# Substitutions in a minibinder against a bacterial sulfatase-modifying factor enzyme-like protein

The target is a bacterial sulfatase-modifying factor enzyme-like domain-containing protein.

Target sequence, possibly one domain of the protein: MKMWSLLIIALMLSGAPRASTAAEEALIEKDPVEMVIIPAGPFIRGSAPGEGRLDEQPRRKIYLNAFAIDKYEVSNAHYMKFLDETLHKPPLNVFAERPFNKEEGIADLPVVQVTWHDAVDYCFWAGKRLPTEAEWEKAARGTDGRLYPWGEGSPTAQRANFEKDWDGKKTFVEVTALPEGQSSFGIFNLAGNVREWVQDWYDTEYYSNSPDKNPKGPDNGILKVLRGGSWRSFDTDLRANSRGKGGFALKTHGIGFRCARDIVPGHTAPPSSAP

Starting minibinder: MDEDLREVLEYLASEAKSEEHKERLRAIGEAKIKNADEMSEEEVYDFLDDVMNMIPSAADMYAATKDEEGLRKLLRRRYPDEPELVELIMEIVR

All structures and binding effects described here are computed, and none has been measured.

## 1. Met52→Glu

Met52, in the binder's third helix, rests against target Lys245. Replacing it with glutamate is predicted to destabilize the complex greatly. The variant cannot be placed reliably on the target. Glutamate complements lysine's charge, but methionine may better suit the hydrocarbon part of that side chain.

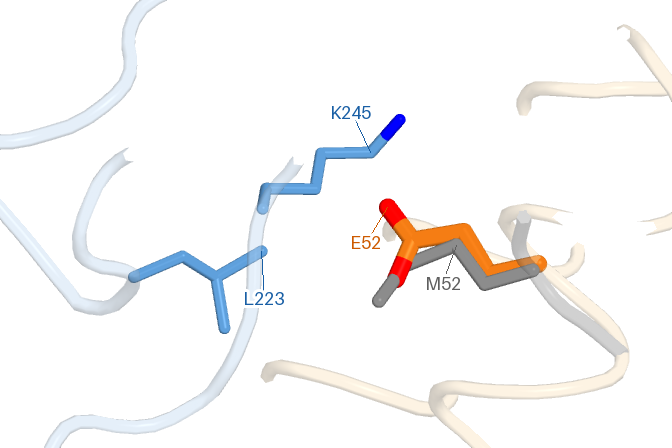
Met52→Glu laid onto the earlier design's pose, with the old side chain gray, the new one orange, and target Leu223 and Lys245 blue. Here and below, any dashes link polar atoms that lie close in one sampled model; the text counts only contacts that most of the models share.

## 2. Asp4→Pro and Met52→Glu

The same substitution beside target Lys245 is paired with proline at binder Asp4, a first-helix residue with no persistent target contact. The variant scores below the starting design. Glu52 does form a salt bridge with Lys245 here, which suggests that a charge pair does not repay the loss of methionine's packing. The contacts do not explain why the penalty is smaller this time.

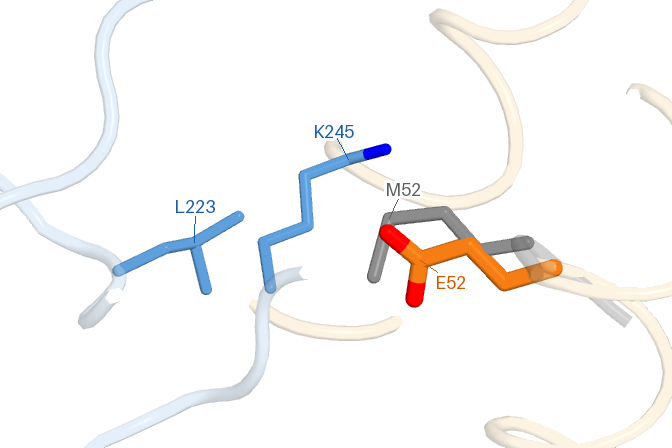
Met52→Glu beside target Leu223 and Lys245.

## 3. Asp60→Gly

Binder Asp60, in helix 3, lies against target Arg53 and Thr236 and forms salt bridges with target Arg53 and Arg239. Glycine here is predicted to destabilize the complex. It only grazes Thr236, and although the backbone of binder Pro56 gains a hydrogen bond to Arg53, this probably cannot replace the salt bridges.

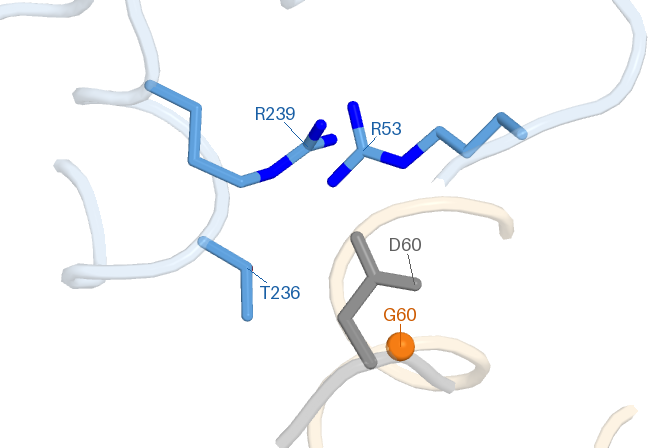
Asp60→Gly with target Arg53, Thr236 and Arg239.

## 4. Asp4→Phe and Arg78→Lys

Binder Asp4 has no regular partner, while Arg78, in helix 4, lies against target Arg232 despite their like charges and hydrogen-bonds to its backbone. With phenylalanine and lysine in their places, the variant scores far below the starting design. No dependable binding arrangement emerges. Lysine may be unable to reproduce arginine's contacts, but the phenylalanine could also be responsible.

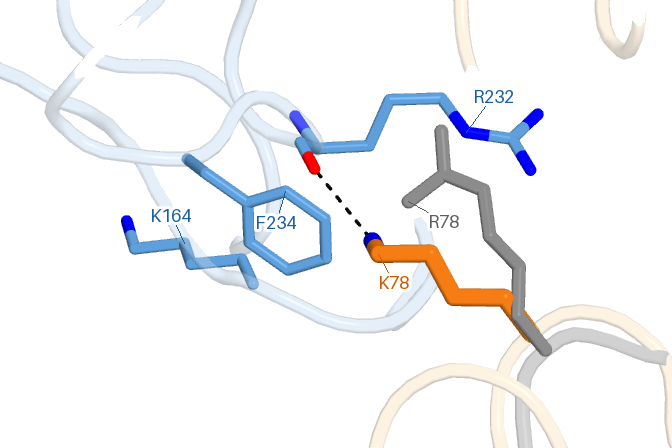
Arg78→Lys with target Lys164, Arg232 and Phe234.

## 5. Ala31→Glu and Asp60→Gly

Binder Ala31, in helix 2, makes no lasting target contact. It becomes glutamate, while glycine again replaces Asp60, the partner of target Arg53 and Arg239. The pair is predicted to destabilize the complex, so the starting design is kept.

Gly60 only brushes Arg53. Binder Tyr11 gains a hydrogen bond to the backbone of target Ile222 and binder Arg78 meets target Phe234, but binder Glu7 and Pro56 lose their packing. The missing Asp60 carboxylate is the likeliest cause, as in variant 3.

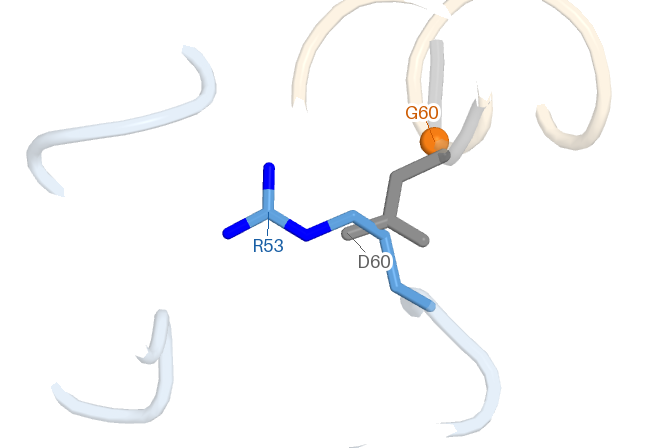
Asp60→Gly near target Arg53, with the old binder laid onto the new pose.

## 6. Glu7→Lys and Asp46→Leu

Binder Glu7, in helix 1, touches target Ile222, and binder Asp46, in helix 3, touches target Thr252. Changing them to lysine and leucine is predicted to stabilize the complex, and this variant becomes the best design so far.

Both new residues keep the same partners, and binder Tyr11 gains a contact with target Tyr202. Neither acid had a salt bridge to the target, so removing one may lower the cost of shedding water on binding. The two effects cannot be separated.

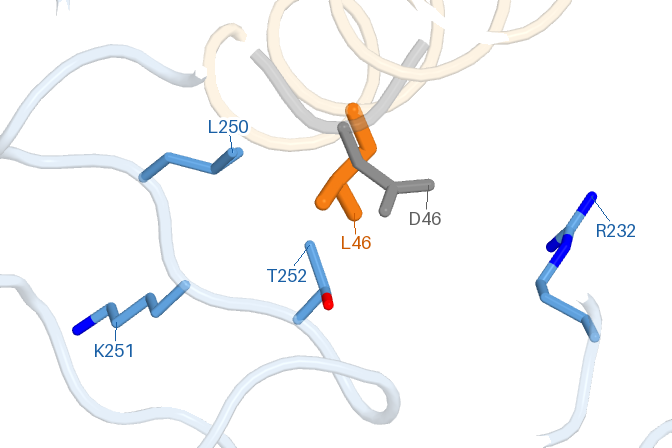
Asp46→Leu among target Arg232, Leu250, Lys251 and Thr252.

## 7. Asp4→Pro and Met52→Glu

In the binder carrying Lys7 and Leu46, Asp4 grazes target Ala249, and Met52 lies against target Leu223 and Lys245. Introducing proline and glutamate gives a variant that scores far below the best design so far. Its position on the target is uncertain. The neighboring Leu223 is a further reason to suspect that position 52 needs a nonpolar side chain, though proline may contribute to the loss.

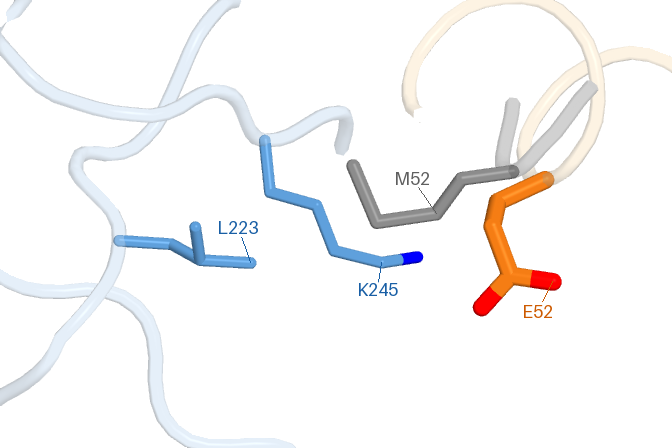
Met52→Glu laid onto the earlier design's pose, beside target Leu223 and Lys245.

## 8. Arg6→Tyr and Ser57→Lys

Binder Arg6, in helix 1, has no consistent target contact, whereas Ser57, in helix 3, hydrogen-bonds to target Thr236 and Asp237. Tyrosine and lysine at these positions are predicted to destabilize the complex severely. The model offers no trustworthy contacts. A long lysine may fit poorly where serine makes short-range bonds, although the tyrosine's effect is unknown.

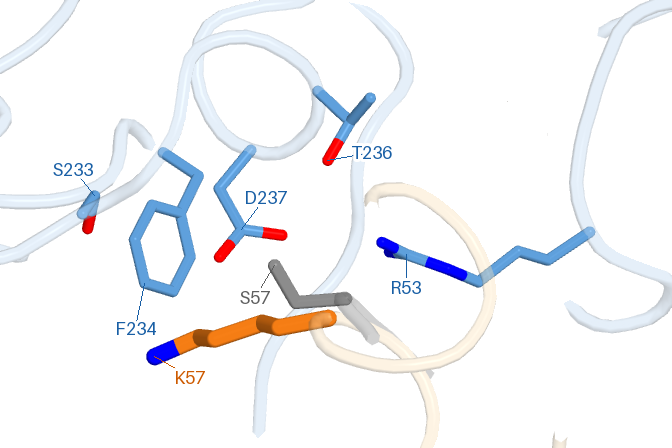
Ser57→Lys with target Arg53, Phe234, Thr236 and Asp237.

## 9. Asp4→Pro and Pro56→Phe

Proline replaces binder Asp4, which lightly touches target Ala249, and phenylalanine replaces Pro56, a helix 3 residue resting on target Arg53. The result scores far below the best design so far. With no reliable pose, the cause is open: the ring might crowd the region around Arg53, or the new proline might disturb helix 1.

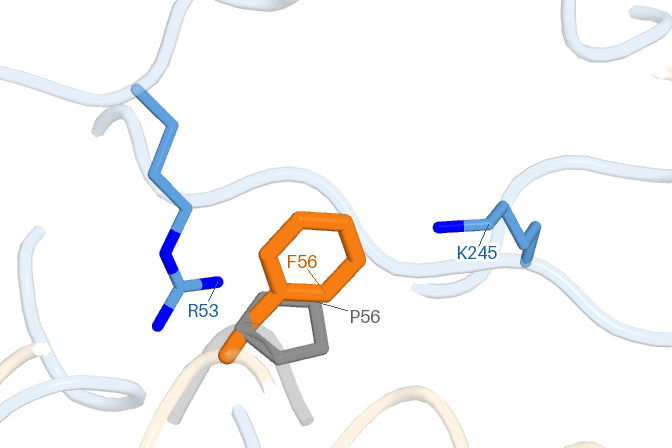
Pro56→Phe laid onto the earlier design's pose, near target Arg53 and Lys245.

## 10. Asp4→Pro and Leu74→Phe

The same proline substitution near target Ala249 accompanies phenylalanine at binder Leu74, which reaches from helix 4 to target Phe234. Together they are predicted to destabilize the complex greatly. The binder finds no well-defined placement. Aromatic rings can pack well together, but there may be too little room here, and proline's share is again unresolved.

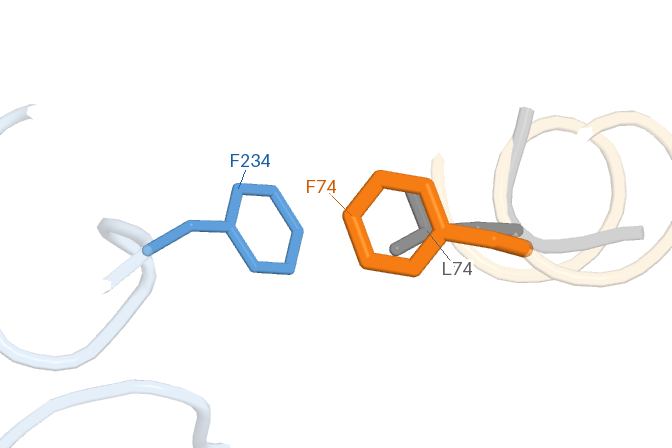
Leu74→Phe laid onto the earlier design's pose, next to target Phe234.

## 11. Tyr45→Leu and Met52→Asp

In binder helix 3, Tyr45 contacts target Leu250, and Met52 contacts target Leu223 and Lys245. With leucine and aspartate instead, the variant scores far below the best design so far.

Leu45 scarcely reaches Leu250, Asp52 forms a salt bridge with Lys245, and binder Ser57 loses its hydrogen bond to target Thr236. Reduced nonpolar packing at either or both positions probably outweighs the new charge pair.

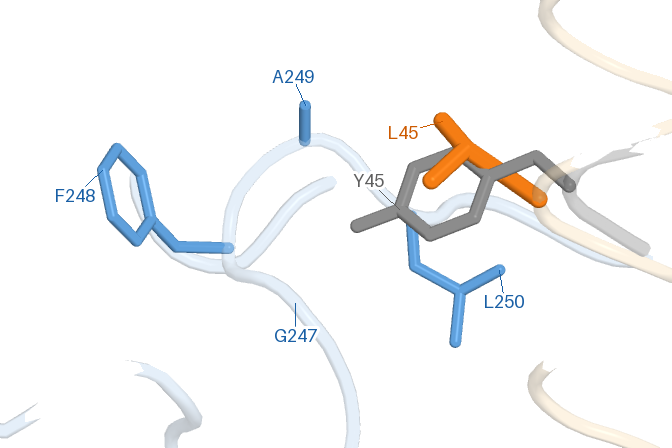
Tyr45→Leu beside target Gly247, Phe248, Ala249 and Leu250.

## 12. Ser14→Lys and Leu46→Gly

Binder Ser14, in helix 1, has no persistent partner, while Leu46 rests on target Thr252. With lysine and glycine in their places, the variant scores above the best design so far, and both substitutions are carried forward.

Lys14 makes no lasting target contact either, and Gly46 only skims target Leu250 and Thr252. However, binder Glu42, one helical turn from Gly46, now lies against target Lys251. Removing the side chain may let this target loop settle against the helix, although an indirect effect of Lys14 is also possible.

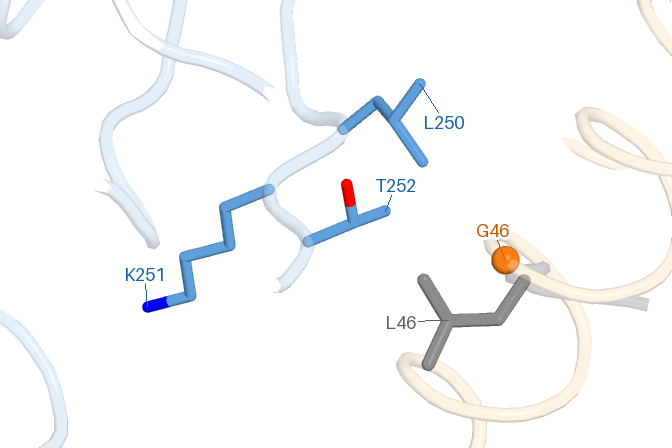
Leu46→Gly beside target Leu250, Lys251 and Thr252.

## 13. Tyr11→Glu and Ser57→Lys

Binder Tyr11, in helix 1, lies against target Ile222 and Leu223, and binder Ser57 hydrogen-bonds to target Thr236 and Asp237. Substituting glutamate and lysine is predicted to destabilize the complex sharply.

Glu11 keeps both of tyrosine's partners. Lys57 trades serine's hydrogen bonds for packing and a salt bridge with Asp237, while binder Asp60 loses contact with Thr236. Together with variant 8, this suggests that lysine is too bulky here.

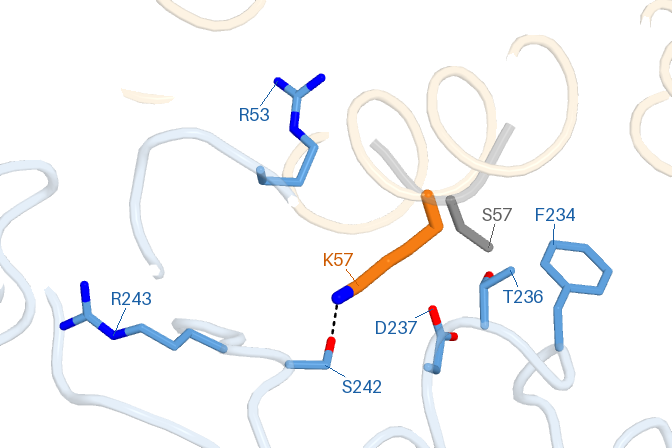
Ser57→Lys among target Arg53, Phe234, Thr236 and Asp237.

## 14. Tyr11→Glu

Glutamate alone now replaces binder Tyr11 against target Ile222 and Leu223. The substitution is predicted to stabilize the complex and joins the best design so far.

Glu11 touches the same two residues, presumably through its methylene groups, so the contacts do not explain the gain. Longer-range attraction to this arginine- and lysine-rich surface is one possibility. The result also points to Lys57 as the cause of the loss in variant 13.

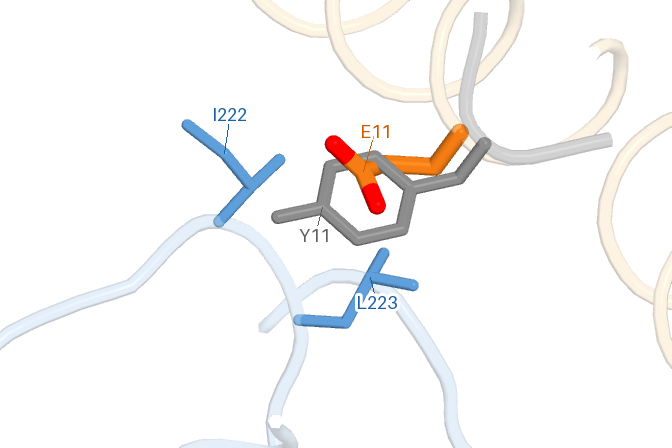
Tyr11→Glu beside target Ile222 and Leu223.

## 15. Asp4→Pro and Ser57→Lys

Binder Asp4, now without a regular target contact, becomes proline, and Ser57, the partner of target Thr236 and Asp237, becomes lysine. This variant scores far below the best design so far. No convincing bound arrangement is found. Losing the small serine could account for the result, whatever proline adds.

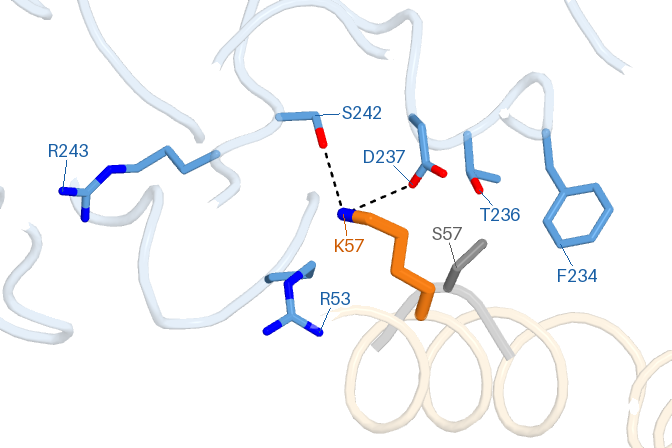
Ser57→Lys with target Thr236, Asp237, Ser242 and Arg243.

## 16. Gly46→Leu and Pro56→Phe

Leucine returns in place of binder Gly46, which skims target Leu250 and Thr252, and phenylalanine replaces binder Pro56 against target Arg53. A large destabilization of the complex is predicted.

Leu46 meets Thr252 and Phe56 meets Arg53, but other contacts disappear. Binder Glu11 leaves target Ile222, binder Tyr45 leaves target Gly247, and binder Glu42 loses a salt bridge with target Lys251. Such scattered losses suggest that added bulk at one or both sites shifts the whole binder.

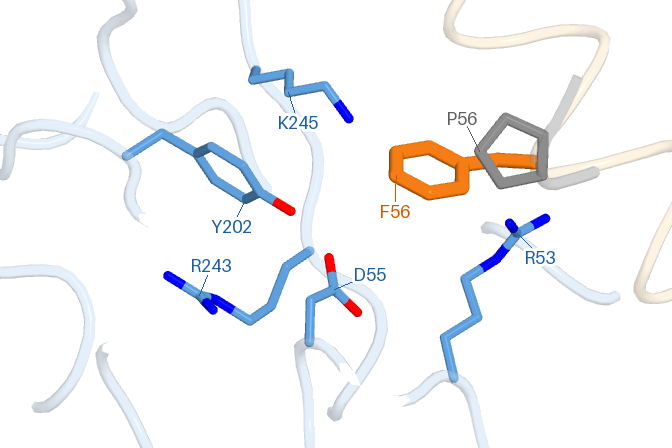
Pro56→Phe among target Arg53, Asp55, Tyr202, Arg243 and Lys245.

## 17. Gly46→Leu and Leu74→Phe

Binder Gly46, beside target Leu250 and Thr252, again becomes leucine, while binder Leu74, against target Phe234, becomes phenylalanine. The variant scores below the best design so far and is not kept.

Leu46 contacts Thr252 and Phe74 contacts Phe234, but binder Ser57 loses its hydrogen bond to target Thr236. The salt bridge from binder Glu42 to target Lys251 also breaks. Both variants that restore Leu46 lose this bridge, which implicates the leucine without isolating it.

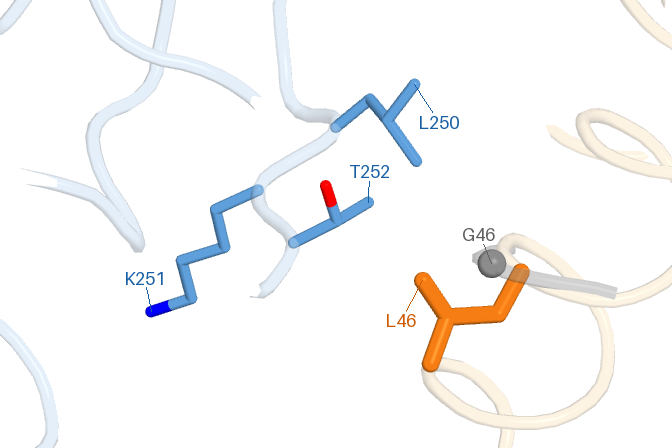
Gly46→Leu beside target Leu250, Lys251 and Thr252.

## The final design and what the target wants

The best design overall is variant 14: MDEDLRKVLEELAKEAKSEEHKERLRAIGEAKIKNADEMSEEEVYGFLDDVMNMIPSAADMYAATKDEEGLRKLLRRRYPDEPELVELIMEIVR

It carries Glu7→Lys, Tyr11→Glu, Ser14→Lys and Asp46→Gly, scores far above the starting design, and has a confidently predicted interface. Of these substitutions, only Tyr11→Glu is tested alone.

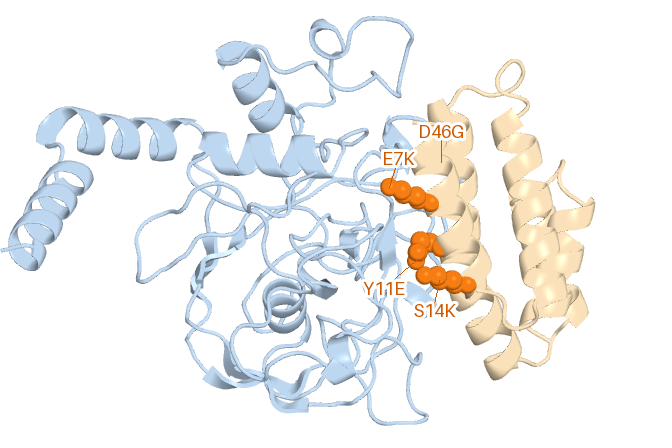
The final complex, with the target pale blue, the binder pale orange and the side chains that differ from the start as orange spheres.

The predictions favor a binder that meets this basic surface with acidic side chains, mostly from helix 3. Binder Glu15, Glu42, Asp49, Asp50 and Asp60 pair with target Lys245, Lys251, Arg195, Arg232 and Arg53, respectively, while binder Arg77 pairs with target Asp165. Among these, only Asp60 is tested, and it is preferred to glycine.

Nonpolar packing complements the charges. Binder Met52 lies on target Leu223 and Lys245, binder Tyr45 covers the target loop around Leu250, and binder Met54, Met61 and Leu74 gather around target Phe234. Binder Lys7 and Glu11 show that long charged side chains can also pack, here against target Ile222. Hydrogen bonds come from binder Asn53, to the backbone of target Lys245, and from the small Ser57, to target Thr236 and Asp237.

The predictions most clearly disfavor an acid at binder position 52 and lysine at 57, even when these form salt bridges. On the weaker evidence of paired substitutions, they favor glycine at 46 and keeping Tyr45, Pro56, Leu74 and Arg78, and they give no support to proline or phenylalanine at 4. Overall, they favor complementary charge where it preserves the existing packing and hydrogen bonds, with no extra bulk at positions 46, 56 and 57.